A serine in an Asp-Ser-Leu motif, at the start of a helix, marks this site on an acyl carrier protein from Betaproteobacteria. In this family, that serine normally bears the phosphopantetheine arm that carries acyl chains. The binder is an antibody Fv. None of these designs has been made or assayed, so every structure and outcome is a prediction.

Target sequence: MDILTVIRDFLHDRLEIDPATIQPETTLAELQIDSLMLVELIFECEDKFHVTFERDTPAPKNIGELVVIVEEFIAESKKTEQT

Starting design: VH: EVHLVESGGALVKPGGSLKLSCAASGFTSTNYHISWVRQTPDKRLEWVATIYMNGRGKYYPDSVKGQFTISRDNAKNTLYLQMSSLKSEDTAMYYCSIFNMDDLGYWGQGTSVTVSS VL: DVLMTQTPLSLPVSLGDQASISCKSSQSLLRFDWNYLFEWYLQKPGQSPKLLVYKAFKPFSGVPDRFSGSGSGTDFTLKISRVEAEDLGTYYCFQIVRGRYAFGGGTKLEIK

Backbone model:
Amino acid sequence: MDILTVIRDFLHDRLEIDPATIQPETTLAELQIDSLMLVELIFECEDKFHVTFERDTPAPKNIGELVVIVEEFIAESKKTEQT
Amino acid sequence: EVHLVESGGALVKPGGSLKLSCAASGFTSTNYHISWVRQTPDKRLEWVATIYMNGRGKYYPDSVKGQFTISRDNAKNTLYLQMSSLKSEDTAMYYCSIFNMDDLGYWGQGTSVTVSS
Amino acid sequence: DVLMTQTPLSLPVSLGDQASISCKSSQSLLRFDWNYLFEWYLQKPGQSPKLLVYKAFKPFSGVPDRFSGSGSGTDFTLKISRVEAEDLGTYYCFQIVRGRYAFGGGTKLEIK
């Protein structure tokens, strides 16, 4: 399951943004993503990847940084499962 | 200027059904989420449903899942809450509200629902 | 579901007093750039709730600077430095975590 695809599908479904225009360098500001939408997008990622985002992070500036944050939590969740 | 006006509140017997409406005026944004929130007689606030502006995403707490259905009619700028199998614990003032968890938090004046035998 | 515990349930004050209201969440909030998706509302008698503070710390437009929000993780506080008559009513904390909307149980600010 591809993280960028999950993000593109969410933004298309909720904001009707063309997925093809969403690239790693695309800023959250230019997509007009507010704080509520960002939290709900993170929840969508939790559901799709079966993880829990429990620690603080810097706010991502763009989609690429968001992907990195999601990757970090997926990796952290896999370590917890080994216990 | 966003105005939210709830209607359809009534006295209903247990097991009954009721449909609430929320009329929006001055509403222009495509990025708002609209919710039903109820205030029980002890003044507690409880979220009961949220719908996204595009009408696709619908969310409920477990306490009312399968009992309440949120919907909207974009042509009429109207939000609905269909309630079924009503119980005494569903007695509350029902508010329609817009949250963005940023700088917006608009609430209507509420419509009263009483479930009593 | 997320539980929000407010204390105290009732806060009797004299006008001019400092007031402090606590809200604890059963789950830690995600924080971006030291902001939380956490709000404080005031409901005056006979009215619907009105937004006071958003992102845990930021006063809503027109809210006097005697209101301030603070906190982190699971623990959040609203302070009123000098209570005025217009501040009386019931205060609620509110947050969204994992697609769940959670309110505190309310704190009634009232005259002694």

Numbering is sequential along each chain. Binder residues are labelled VH or VL, and unlabelled residues, such as the motif's Ser35, belong to the target. Each round alters the parent sequence, the best design so far.

## Round 1: VH 102 and VL 32

VH Asp102Ile/VL Phe32Trp comes out behind in the prediction. In the parent, VH Asp102 only grazes Asp34 and Ser35, while VL Phe32 rests on a nonpolar patch of Leu38, Ile42, Ala59 and Pro60. Tryptophan may be too bulky there, but the variant cannot be placed reliably and neither substitution is isolated.

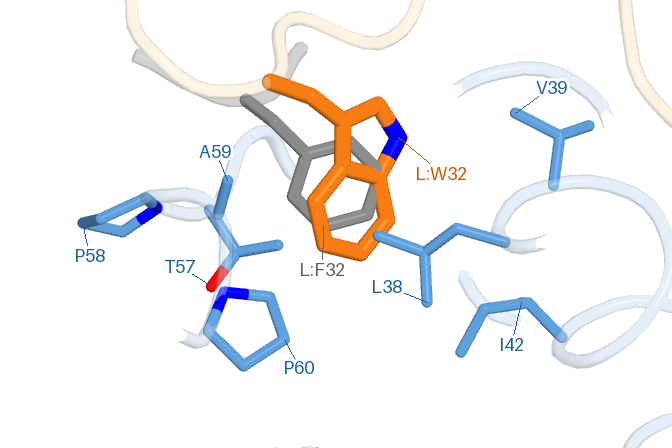
VL Phe32Trp near Leu38, Ile42, Ala59 and Pro60, with the old side chain gray, the new one orange and target residues blue. These views use one predicted model apiece and draw its polar contacts as dashes; the text goes by what most predictions agree on, which may be fewer bonds.

## Round 2: VH 99 and VL 32

The prediction puts VH Phe99Trp/VL Phe32Thr behind the parent. VH Phe99 has no persistent target contact, so enlarging it might disturb the antibody itself. Threonine at VL 32 offers the nonpolar patch less surface than phenylalanine does. With the docking uncertain, either change could be responsible.

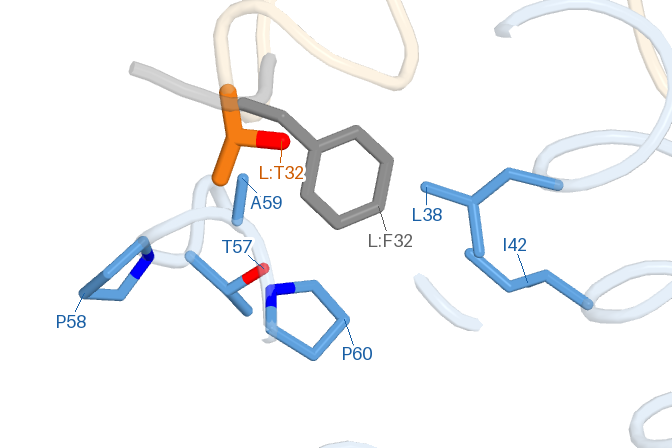
VL Phe32Thr, overlaid on the parent's pose, near Leu38, Ile42, Ala59 and Pro60.

## Round 3: VH 52 and VL 98

VH Tyr52Val/VL Arg98Thr also comes out behind. VH Tyr52 lies against Arg14 and hydrogen-bonds to Glu40, while VL Arg98 lies against Phe43 and forms a salt bridge with Glu46. The short replacements give up reach, an aromatic ring and a positive charge together, and no dependable pose emerges.

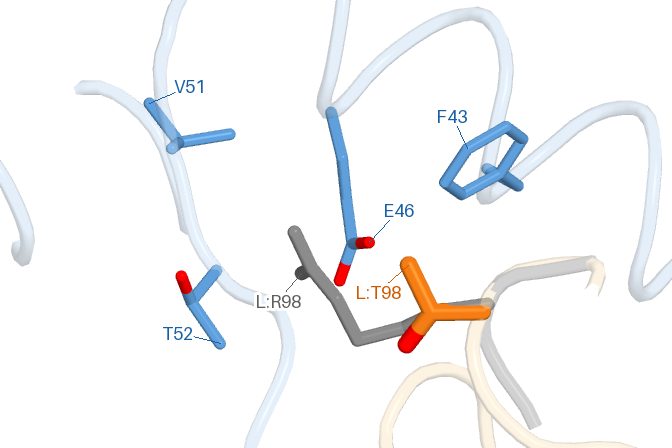
VL Arg98Thr, overlaid on the parent's pose, near Phe43 and Glu46.

## Round 4: VH 54

With VH Asn54Gly, the design comes out ahead in the prediction and becomes the parent sequence. The asparagine only brushes Glu16, and the glycine is just as peripheral beside Leu15 and Glu16, yet the whole pose shifts. VH Asn31 now hydrogen-bonds to Gln32, VH Asn100 meets Asp34, and VH Asp102 bonds to the Ser35 backbone. In exchange, VL Leu30 leaves Ile42 and VL Arg31 loses its packing and salt bridge with Asp56. Glycine's backbone freedom may let CDR-H2 settle differently.

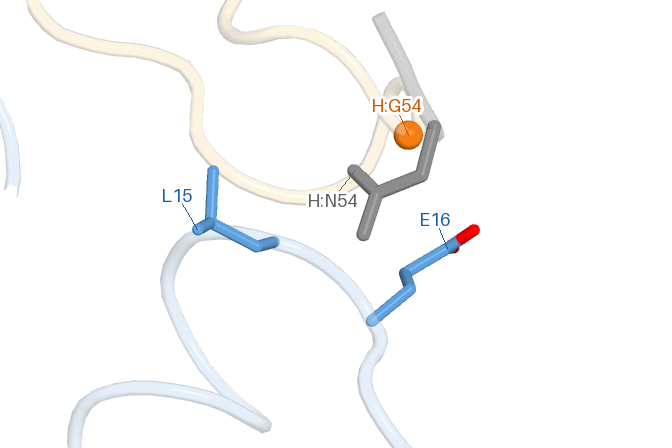
VH Asn54Gly beside Leu15 and Glu16, with the old binder overlaid on the new pose.

## Round 5: VL 98

VL Arg98Phe falls far behind in the prediction. In the shifted pose, the arginine lies on Phe43 and forms salt bridges with both Glu46 and Asp47. Phenylalanine could in principle pack against Phe43, but it offers the carboxylates nothing. The variant has no well-defined pose, and the lost charge is a likely cause.

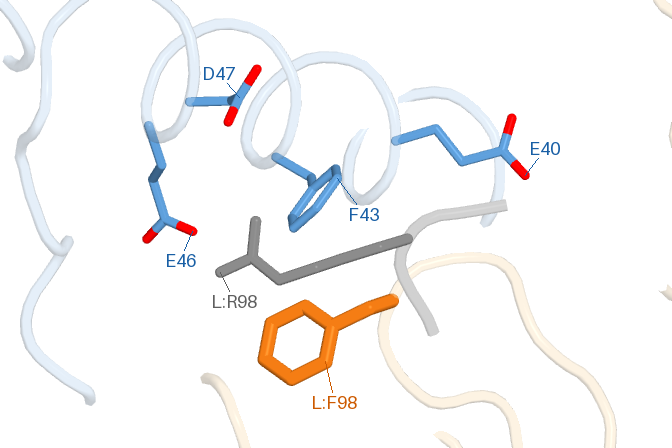
VL Arg98Phe with Phe43, Glu46 and Asp47.

## Round 6: VL 98

VL Arg98Asn comes out behind its parent. Asparagine can donate hydrogen bonds, but it is short and neutral, a poor stand-in for an arginine reaching Glu46 and Asp47. Its placement stays unresolved. Polarity alone seems insufficient here.

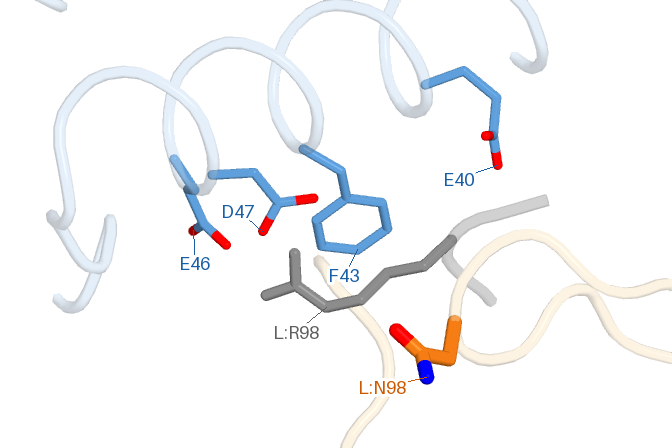
VL Arg98Asn, overlaid on the parent's pose, near Phe43, Glu46 and Asp47.

## Round 7: VH 102 and VL 37

For VH Asp102Leu/VL Leu37Asp, the predicted result is far behind. VH Asp102 hydrogen-bonds to the side chain and backbone of Ser35, which a leucine side chain cannot do. VL Leu37 covers Ser35, Leu36 and Val39, a largely nonpolar surface where a carboxylate would be costly to bury. Both changes look mismatched, but they arrive together and yield no trustworthy complex.

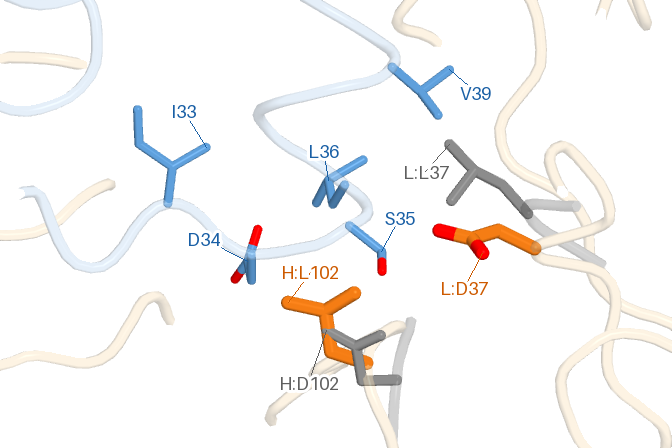
VL Leu37Asp and VH Asp102Leu, overlaid on the parent's pose, near Asp34, Ser35, Leu36 and Val39.

## Round 8: VL 55

VL Lys55Gln comes out about level in the prediction, and the parent stays. Lysine's hydrogen bond to Ser35 gives way to a glancing contact. Elsewhere, VL Leu30 regains Ile42 and VL Arg31 regains Asp56, while VL Phe32 leaves Phe53 and VL Trp34 leaves Leu38. The lysine's bond appears dispensable, or is offset by this rearrangement.

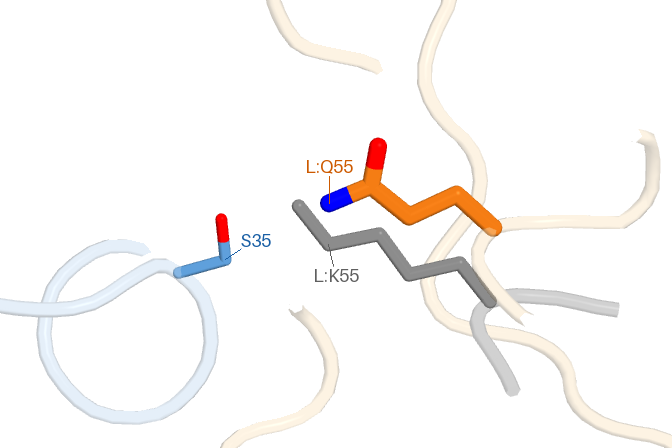
VL Lys55Gln beside Ser35.

## Round 9: VH 33

The prediction places VH His33Tyr behind. Histidine hydrogen-bonds to Asp34 and packs against Met37. Tyrosine's longer side chain puts its polar group farther out, so it may be unable to serve both neighbours, although the modelled complex is too uncertain to show this.

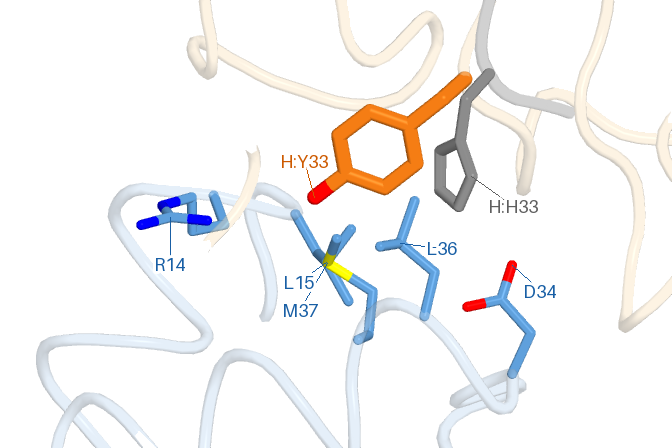
VH His33Tyr, overlaid on the parent's pose, near Asp34, Leu36 and Met37.

## Round 10: VH 52 and VL 32

VH Tyr52Ser/VL Phe32Arg comes out far behind. VH Tyr52 now lies against Arg14 and Met37, and VL Phe32 against Ile42, Phe53, Asp56 and Thr57. Serine removes a broad packing surface, while arginine brings charge to a partly hydrophobic spot. Both are plausible costs, but no clear pose results and their shares are unknown.

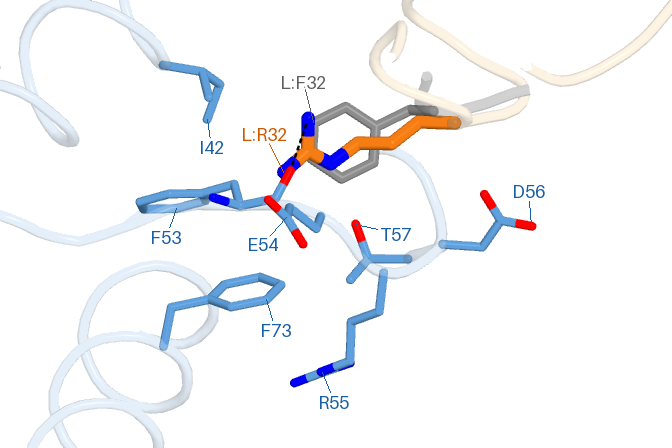
VL Phe32Arg with Ile42, Phe53, Asp56 and Thr57.

## Round 11: VL 97

VL Val97Tyr moves ahead in the prediction and is carried forward. Valine has no lasting contact with the target, whereas tyrosine reaches Phe43, which neighbouring VL Arg98 also touches. The likely benefit is added aromatic packing from a previously idle position.

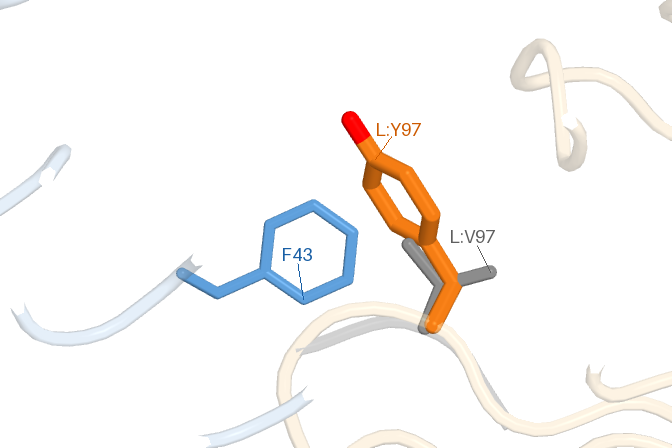
VL Val97Tyr beside Phe43.

## Round 12: VL 101

In the prediction, VL Tyr101Arg comes out behind. Tyrosine skims Leu36, and arginine skims Leu36 and Glu40 without forming a salt bridge. Farther away, VH Gly57 loses its backbone hydrogen bond with Arg14, and VH Arg56 trades packing on His12 for a hydrogen bond. The local contacts do not explain the result.

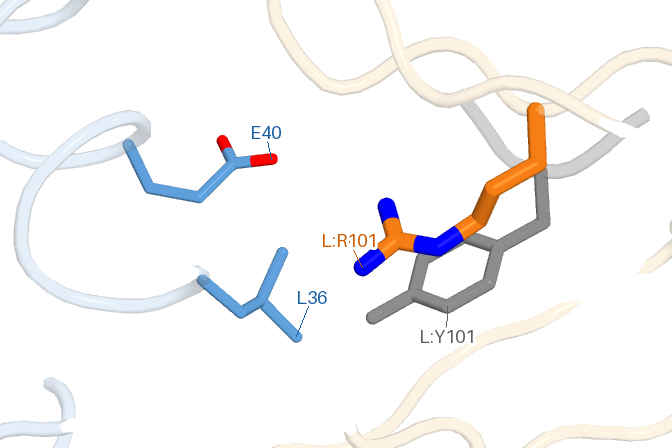
VL Tyr101Arg with Leu36 and Glu40.

## Round 13: VH 52

VH Tyr52Asn trails the parent in the prediction. Where tyrosine packs against Arg14 and Met37, asparagine hardly reaches Arg14. VH His33 also loses its bond to Asp34, and VH Arg56 its packing on His12 and Asp13, though new hydrogen bonds form to Gln32 and Leu36. This single substitution suggests that the ring's bulk matters, consistent with the paired valine and serine variants.

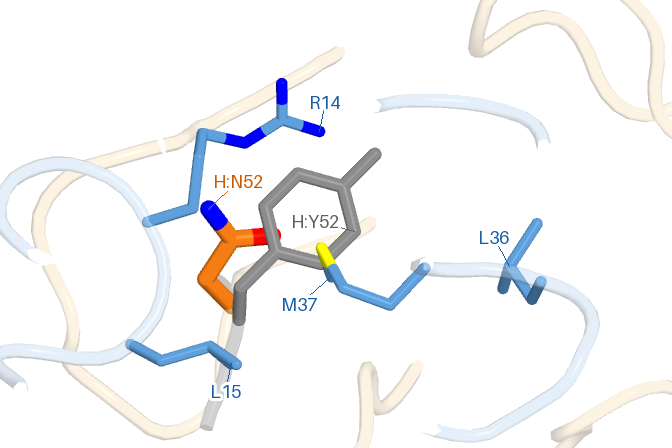
VH Tyr52Asn with Arg14, Leu15, Leu36 and Met37.

## Round 14: VL 98

VL Arg98Phe, now beside VL Tyr97, again comes out far behind. The substitution removes the salt bridges to Glu46 and Asp47, and no convincing pose is found. An extra ring on Phe43 apparently does not make the charge expendable.

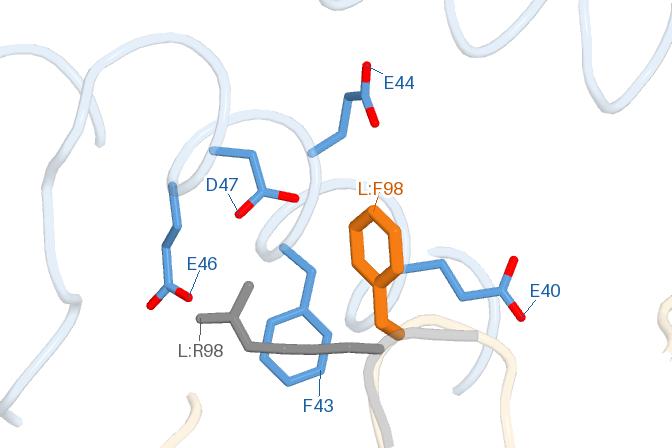
VL Arg98Phe with Phe43, Glu44, Glu46 and Asp47.

## Round 15: VH 57 and VL 32

VH Gly57Ser/VL Phe32Ala draws roughly even in the prediction and is not kept. VH Gly57's backbone bond with Arg14 gives way to light contact with Asp13 and Arg14, while VH Tyr52 gains a hydrogen bond to Arg14. VL Ala32 gives up Ile42 and Phe53 but touches Asp56 and bonds to it through its own backbone. The effects may cancel, but a ring at VL 32 does not seem essential.

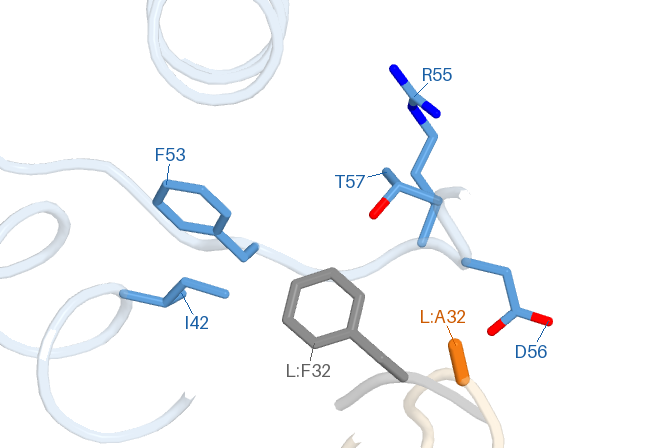
VL Phe32Ala with Ile42, Phe53 and Asp56.

## Round 16: VL 32 and VL 34

VL Phe32Ile/Trp34His comes out ahead in the prediction and is kept. VL Ile32 packs on Leu38 and Ala59, both previously touched by VL Trp34, and VL Leu30 gains Val39 and Ile42. VL His34 gives up the tryptophan's contacts, including Pro60 and a bond to the Thr57 backbone, and instead hydrogen-bonds to Asp56 through side chain and backbone. VL Asp33 also no longer sits near the like charge of Asp56. CDR-L1 seems to fit better as a whole, though neither substitution can be credited alone.

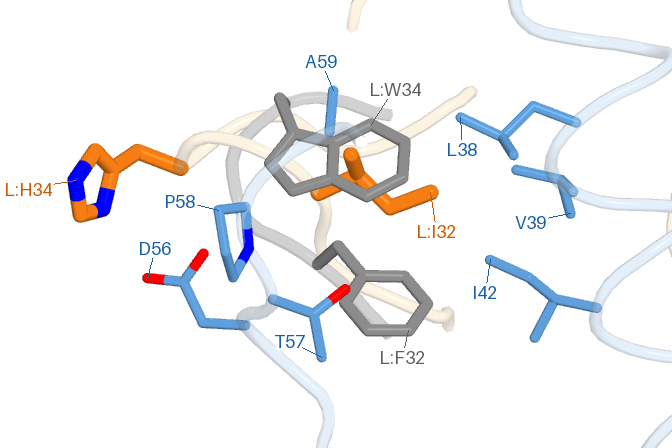
VL Phe32Ile and VL Trp34His with Leu38, Ile42, Asp56 and Ala59.

## The resulting design

The best design combines VH Asn54Gly with VL Phe32Ile/Trp34His/Val97Tyr. It comes out far ahead of the start in the prediction, and its modelled interface is moderately confident.

Final sequence: VH: EVHLVESGGALVKPGGSLKLSCAASGFTSTNYHISWVRQTPDKRLEWVATIYMGGRGKYYPDSVKGQFTISRDNAKNTLYLQMSSLKSEDTAMYYCSIFNMDDLGYWGQGTSVTVSS VL: DVLMTQTPLSLPVSLGDQASISCKSSQSLLRIDHNYLFEWYLQKPGQSPKLLVYKAFKPFSGVPDRFSGSGSGTDFTLKISRVEAEDLGTYYCFQIYRGRYAFGGGTKLEIK

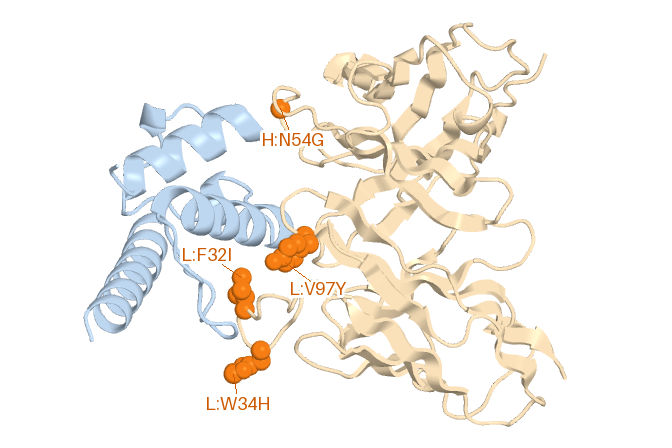
The final complex, with the target pale blue, the binder pale orange and side chains that differ from the start as orange spheres.

## What this target wants

The predictions most clearly favor a long, positive side chain at VL 98, facing Glu46 and Asp47, with tyrosine at VL 97 against Phe43. They also favor tyrosine at VH 52, across Arg14 and Met37, and glycine at VH 54.

Around the serine motif, the favored design places hydrogen-bonding groups on Asp34 and Ser35, from VH His33 and VH Asp102. Nonpolar side chains cover Leu36 and Val39, from VH Met101, VL Ile96 and VL Leu37. In CDR-L1, the predictions favor VL Ile32 on Leu38 and Ala59 together with VL His34 on Asp56.

They disfavor neutral replacements at VL 98, small residues at VH 52, tyrosine at VH 33 and arginine at VL 101. Making VH 102 hydrophobic or putting a charge at VL 32 or VL 37 also looks unwise, though that evidence comes only from paired substitutions.